A minibinder against a phage protein with a ribosomal L7/L12 domain

The target is a ribosomal protein L7/L12 C-terminal domain-containing protein from an unclassified member of the Caudoviricetes. Its binding site is largely helical, with hydrophobic side chains interspersed among lysines and arginines.

Target sequence, possibly a single domain of the protein: MSVSRKQIKKAIHRLRVDGKTPNEVIEFIMNKLCENVSKNESQKFQEEYQRAIKVDTSKLSGLMNGVTFNTGNGLLIKRTYNVLCHNFKTLTKTEFPLSYEDTNEMIKVLRDRNRLQAVKLVKINSGLGLRESKDIIDEIFPYV

Starting binder, 77 residues with three helices: DDEEELDLSFEEFAELLVKALIKAMSIKETIEFIKNLKMFLIFVLEFSEEGSEEYEEEVDEMAKMIKKVFKKYKKAQ

Here is the predicted structure of the unmutated complex.
Amino acid sequence: MSVSRKQIKKAIHRLRVDGKTPNEVIEFIMNKLCENVSKNESQKFQEEYQRAIKVDTSKLSGLMNGVTFNTGNGLLIKRTYNVLCHNFKTLTKTEFPLSYEDTNEMIKVLRDRNRLQAVKLVKINSGLGLRESKDIIDEIFPYV
Amino acid sequence: DDEEELDLSFEEFAELLVKALIKAMSIKETIEFIKNLKMFLIFVLEFSEEGSEEYEEEVDEMAKMIKKVFKKYKKAQ
């Protein structure tokens, strides 16, 4: 069987219409891989996947370009959160790992000037490592 | 050559792809493919403009990667 540009574009359209996210698609594929191999192989797939999805946060310069806070409450509106997410994906080639709500909770903590708590919050809510969480906070905090 | 007439659901395509990956590729190669697929999906589902030069380029690259997997699968039969 061969795969064409046309078939890939059709698949993309179907995923958009169905409202599937990239994470849902990848989770489905990983589940299918794991159910079709031995238990030992399944564990190796999961371990290797976790190693492979490490987020590179060493070059976050420009993350806050075009990101502004609401003058009334000091938080992001949804449109501005989307700008932040786009910048993060461009810089890291990975999806921004915090929801709109969790991002604004982190910003509230930074407005209280509690950097350490903000790093912990990012780590807990994103699943990133401590270093990656710190790198994100260090880039955002100067603008809060 | 039936690439023009294929009309597979996402689930059907994913199952064929999984079968090919398991049969034809190492664990590391499979995971690298899945990482590239994830990056592709993030770009095309969340950030690209349909028909843009970047969109078309990414589709071409993903098509090449998938084609290589199925070529290896066919040889491993």

Initially, binder helix 1 lies against target Phe28, Lys32 and Leu33, helix 2 covers target Pro22, Ile26, Met30 and Tyr49, and helix 3 meets target Arg5, Ile8 and Lys9. Each variant alters the incumbent, the best binder so far, and is compared with it. All structures and binding effects described here are predicted by computation, not measured in a laboratory.

Variant 1. With valine in place of both Leu21 and Leu45, and tryptophan in place of both Val59 and Asp60, the design is expected to be a weaker binder. On helix 3, Trp60 still touches target Arg5 but cannot keep the aspartate's salt bridge, while Trp59 trades target Arg5 for Ile12. The shorter Val45 loses target Leu15, and position 21 stays marginal. The binder shifts, perhaps to accommodate the bulky rings.

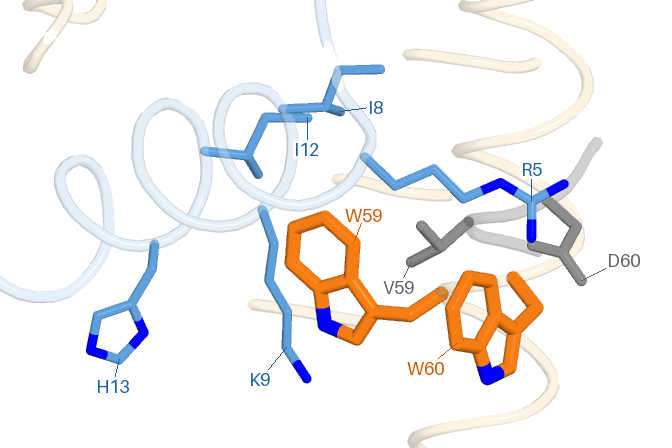
Tryptophan in place of Val59 and Asp60 near target Arg5, Ile8, Lys9 and Ile12, with old side chains gray, new ones orange and target residues blue. Dashes in these pictures mark polar contacts in a single prediction; the text goes by what most predictions agree on, which may be fewer bonds.

Variant 2. Glutamate in place of Lys35 and Asp60, leucine in place of Phe47 and glycine in place of Ala63 leave predicted binding about the same. Glu60 preserves the charge and the salt bridge to target Arg5. Leu47 newly reaches target Lys89 and Thr90, whereas Glu35 draws back from target Ala52. Position 63 only grazes target Ile8 either way. The incumbent stays.

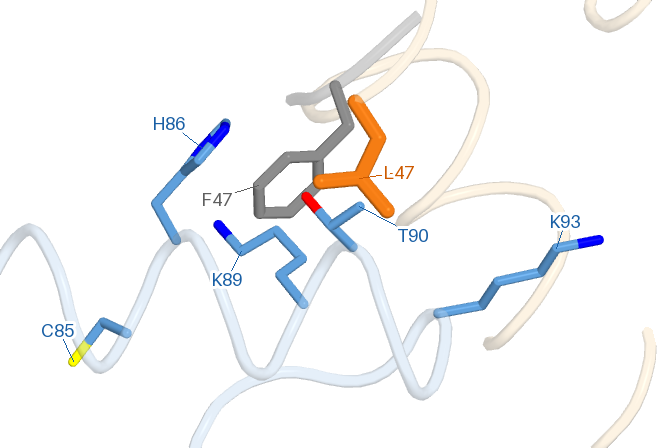
Leucine in place of Phe47, with target His86, Lys89 and Thr90.

Variant 3. Leucine in place of Phe10 and valine in place of Leu37 bring no clear predicted gain or loss. On helix 1, Leu10 keeps target Leu15 but exchanges target Val25 and Phe28 for Ala11 and Arg14. Val37 still meets target Ile26. Smaller hydrophobic residues appear tolerable here, though neither is adopted.

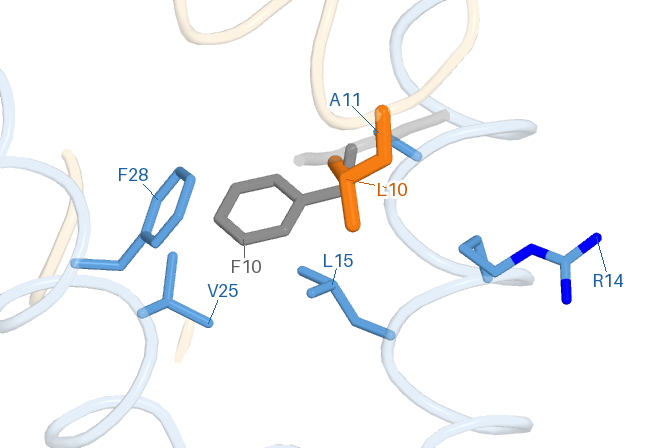
Leucine in place of Phe10 among target Ala11, Arg14, Leu15, Val25 and Phe28.

Variant 4. With aspartate in place of Ser9 and lysine in place of Ala76, the design matches the incumbent in silico. Neither the loop position nor the end of helix 3 engages the target steadily, before or after, which probably explains why the added charges matter little.

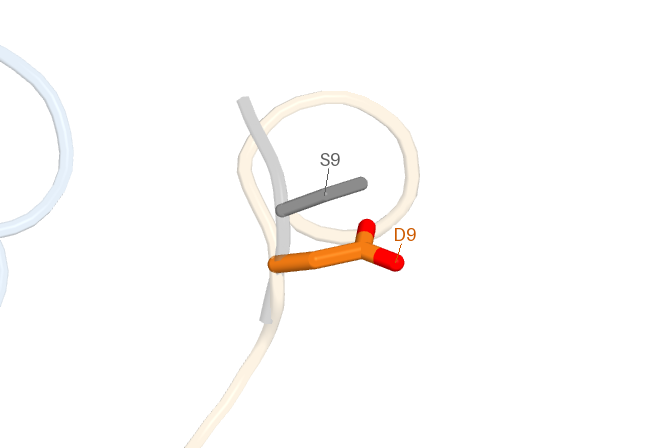
Aspartate in place of Ser9, with no target residue near enough to draw.

Variant 5. Glutamine in place of Leu37 and aspartate in place of Glu56 are predicted to leave binding much as it is. Polar Gln37 lets go of target Ile26, and the shorter Asp56 loses the salt bridges to target Arg5 and Lys9. New contacts elsewhere, including binder Phe13 against target Ile8 and Ala11, may compensate. The starting design remains the incumbent.

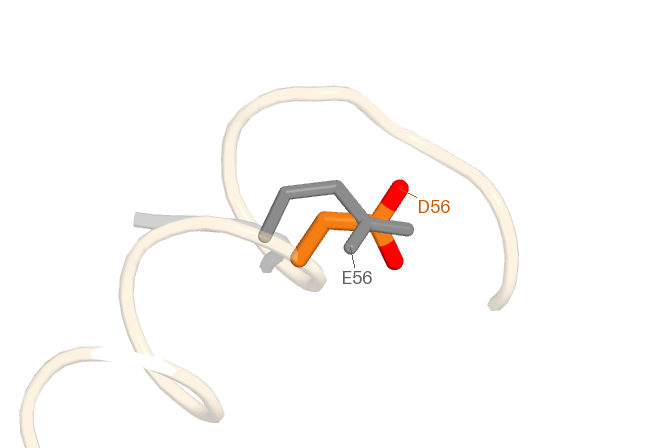
Aspartate in place of Glu56, with the old binder overlaid on the new pose and no target residue within drawing range.

Variant 6. Serine in place of Glu32 and aspartate in place of Asn36 are predicted to improve binding. Previously without steady partners, these helix 2 positions now engage an additional patch. Ser32 hydrogen-bonds to target Lys123 and the backbone of Leu128, and its own backbone bonds to that of target Gly127. Asp36 forms a salt bridge with target Lys123, rests against Gly129 and hydrogen-bonds to the backbone of Leu130. The small serine plausibly lets the target loop approach while the aspartate complements the lysine's charge. Both changes are carried forward, their separate contributions unknown.

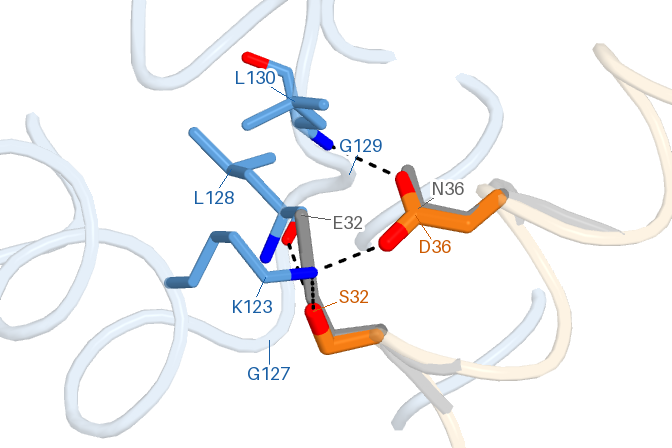
Serine in place of Glu32 and aspartate in place of Asn36 beside target Lys123 and Gly127 to Leu130, with the old binder overlaid on the new pose.

Variant 7. Isoleucine in place of Glu5 and tyrosine in place of Leu16 make little difference to computed binding. Ile5 gives up a hydrogen bond to target Ser4 and contact with Gln7, suggesting that these loop interactions are dispensable. Tyr16 covers target Met1 as leucine does. Neither change is kept.

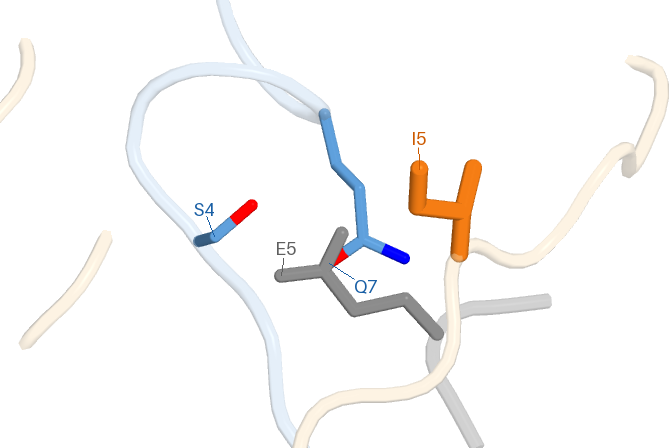
Isoleucine in place of Glu5, with target Ser4 and Gln7.

Variant 8. With aspartate in place of Glu29 and isoleucine in place of Val59, the modelled interface deteriorates. Asp29 largely loses contact with target Ile124, and nearby binder Ser32 loses its hydrogen bonds to target Lys123 and Gly127. Ile59 retains target Arg5, Ile8 and Lys9. This points to the shortened side chain loosening the new patch, although neither change is tested alone.

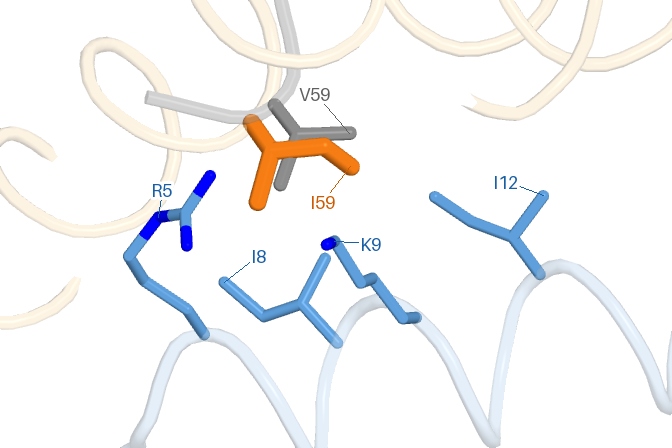
Isoleucine in place of Val59 beside target Arg5, Ile8, Lys9 and Ile12.

Variant 9. A design with leucine in place of both Phe13 and Lys35, valine in place of Ile22 and serine in place of Met39 outperforms the incumbent in silico. Position 35 surrenders a salt bridge to target Glu132 and a hydrogen bond to the backbone of Ala52, but keeps touching target Ala52 and Leu128 and adds Tyr49 and Gly129. Leucine may better suit this largely nonpolar junction of helix and loop. Leu13 moves from target Val3 to Ile8, Val22 retains only target Val37, and Ser39 drops a faint contact with target Arg131. The changes share the credit and all enter the incumbent.

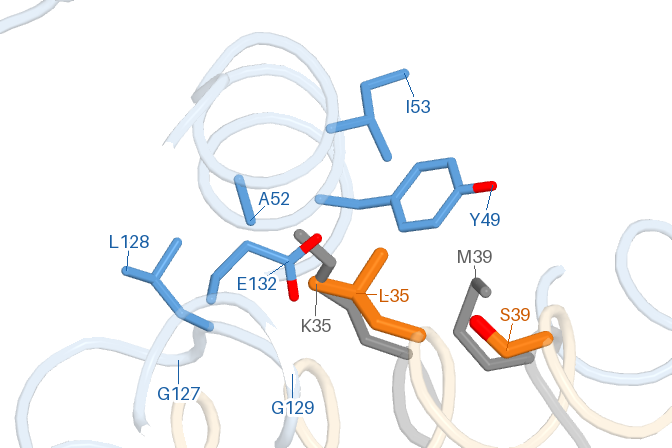
Leucine in place of Lys35 and serine in place of Met39, with target Tyr49, Ala52, Leu128, Gly129 and Glu132.

Variant 10. Threonine in place of Leu21, methionine in place of Ile27, aspartate in place of Ile31 and tyrosine in place of Phe70 produce a large predicted loss. The variant cannot be placed reliably, so its contacts are unknown. In the incumbent, Leu21 meets target Leu33, Ile27 meets target Lys44, Phe45 and Glu48, and Phe70 meets target Val3 and Ile8. Ile31 lies against target Glu48 and Tyr49, where an aspartate could suffer both burial and charge repulsion.

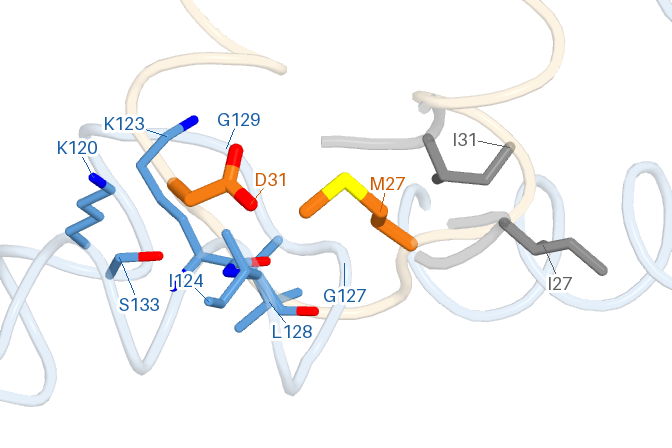
Aspartate in place of Ile31 and methionine in place of Ile27, overlaid on the earlier pose, with target Lys123, Ile124, Gly127 and Leu128.

Variant 11. Glutamine in place of Lys28, asparagine in place of Ile34, alanine in place of Ile42 and methionine in place of Leu45 are predicted to impair binding severely. Ile34 nestles among target Ile26, Met30, Leu33 and Tyr49, a hydrophobic cluster that Asn34 only brushes and probably suits poorly. Other helix 2 losses may contribute: Gln28 lacks the hydrogen bond to the backbone of target Asn125, and Ala42 scarcely reaches target Pro22. Met45 keeps most of leucine's neighbours.

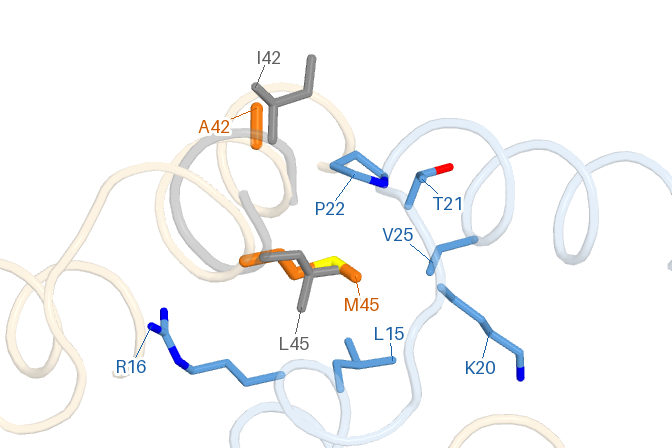
Methionine in place of Leu45 and alanine in place of Ile42 near target Leu15, Lys20, Thr21 and Pro22.

Variant 12. With valine in place of Glu15 and glutamine in place of Leu16, expected binding holds level. Val15 still touches target Lys32 without the salt bridge, and Gln16 stays against target Met1. That helix 1 charge pair seems to contribute little, and the incumbent stands.

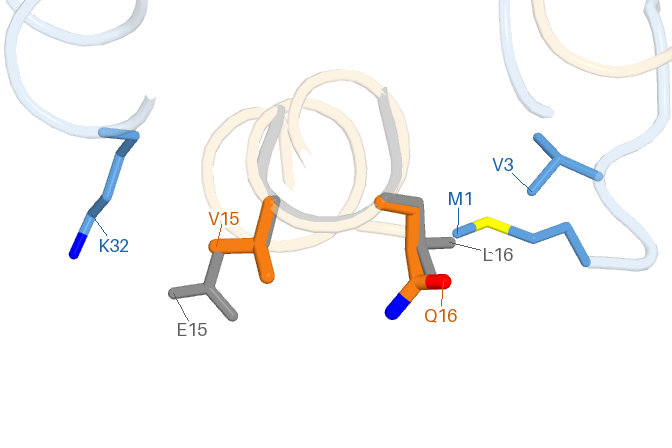
Valine in place of Glu15 and glutamine in place of Leu16, with target Met1, Val3 and Lys32.

Variant 13. Carrying serine in place of Asp2, threonine in place of Ser32, phenylalanine in place of Leu35 and leucine in place of Glu46, the design underperforms in silico. Thr32 loses all of serine's target hydrogen bonds despite retaining a hydroxyl. Phe35 keeps target Tyr49 and Ala52 and adds Ile53, but leaves Leu128 and Gly129. Extra bulk at either position may hold the target loop away. Position 2 remains free, and position 46 still meets target Pro22.

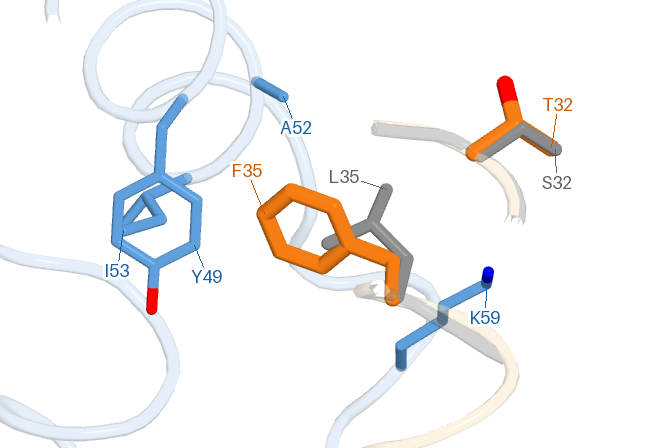
Phenylalanine in place of Leu35 and threonine in place of Ser32 with target Tyr49, Ala52 and Ile53, the old binder overlaid on the new pose.

Variant 14. Asparagine in place of both Asp2 and Asp36, tyrosine in place of Phe10 and phenylalanine in place of Leu35 give what is expected to be a much weaker binder. Neutral Asn36 loses the salt bridge to target Lys123 and the hydrogen bond to Leu130, while Phe35 again misses target Leu128 and Gly129. Disengagement from this patch is a likely cause, though Tyr10 also trades target Ile29 for Lys20. Position 2 still has no steady partner.

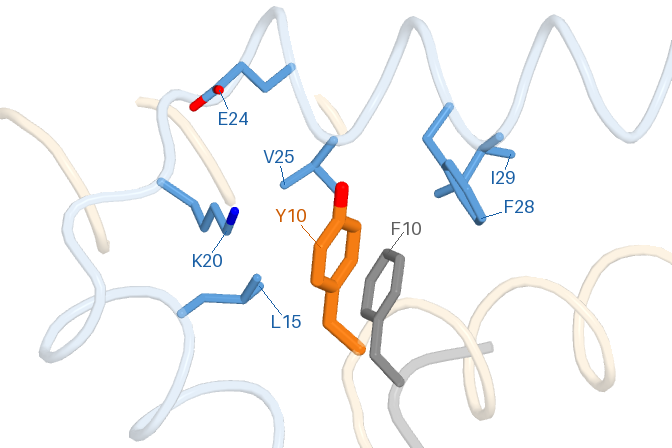
Tyrosine in place of Phe10 among target Leu15, Lys20, Val25, Phe28 and Ile29.

Variant 15. Lysine in place of Leu8 and glycine in place of Glu15 are roughly neutral for predicted binding. Lys8 preserves the loop's contacts with target Val3 and Gln7, presumably through its hydrocarbon stem. Gly15 hardly reaches target Lys32, again suggesting that the salt bridge there is expendable. Neither change is adopted.

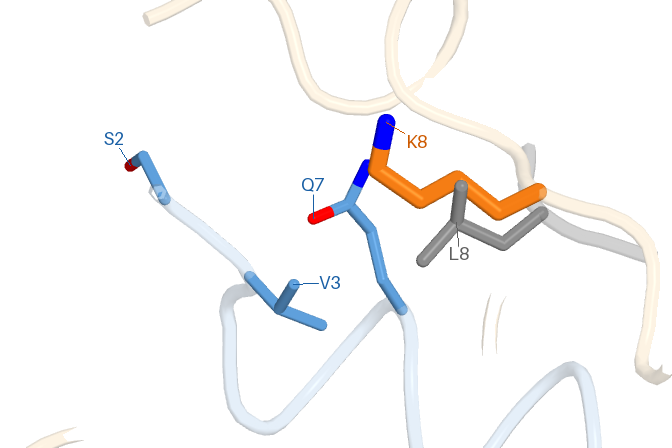
Lysine in place of Leu8 beside target Ser2, Val3 and Gln7.

Variant 16. With leucine in place of Asp2 and aspartate in place of Glu4, the design performs like the incumbent in silico. Both positions lie in the binder's N-terminal tail, where Glu4 merely skims target Ser4 and Gln7 and neither new residue finds a steady partner. Binder Leu35 loses target Tyr49, as in variant 15, so that contact alone seems inessential.

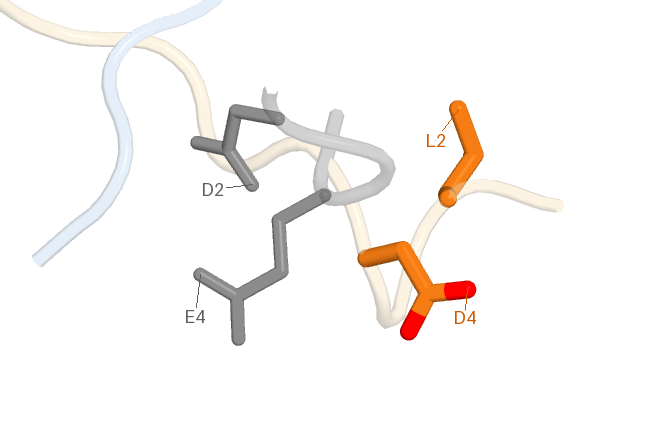
Leucine in place of Asp2 and aspartate in place of Glu4, with the old binder overlaid on the new pose and no target residue near enough to draw.

The best design overall is variant 9, which includes the changes of variant 6. Its interface is modelled with confidence, and its predicted gain over the start is large.

Final sequence: DDEEELDLSFEELAELLVKALVKAMSIKETISFILDLKSFLIFVLEFSEEGSEEYEEEVDEMAKMIKKVFKKYKKAQ

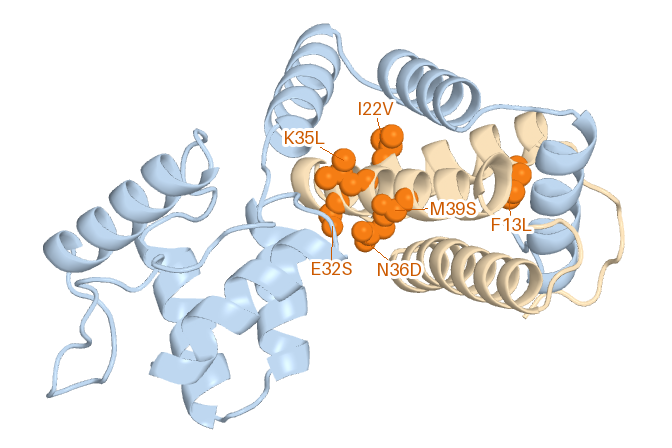
The final complex, with the target pale blue, the binder pale orange and side chains that differ from the start as orange spheres.

The predictions favor a binder whose helix 2 engages both the target's hydrophobic helical face and its patch from Lys123 to Leu130. Toward that patch, they favor a small hydrogen-bonding serine at binder position 32, a medium-sized aliphatic leucine at 35 and a negative aspartate at 36, supported by Lys28 and Glu29. Toward the helical face, they favor keeping aliphatic residues at binder positions 27, 31, 34, 42 and 45. On helix 3, a compact Val59 and an acid at 60 complement the surface around target Arg5 and Lys9. The binder's N-terminal tail and positions 15, 16 and 37 appear tolerant.

Predicted losses accompany larger residues at binder position 32, an aromatic ring at 35, loss of charge at 36, a shorter acid at 29, polar residues at 31 or 34, and tryptophans at 59 and 60. Each occurs alongside other changes, so these are inferred risks, but they are the substitutions to avoid first.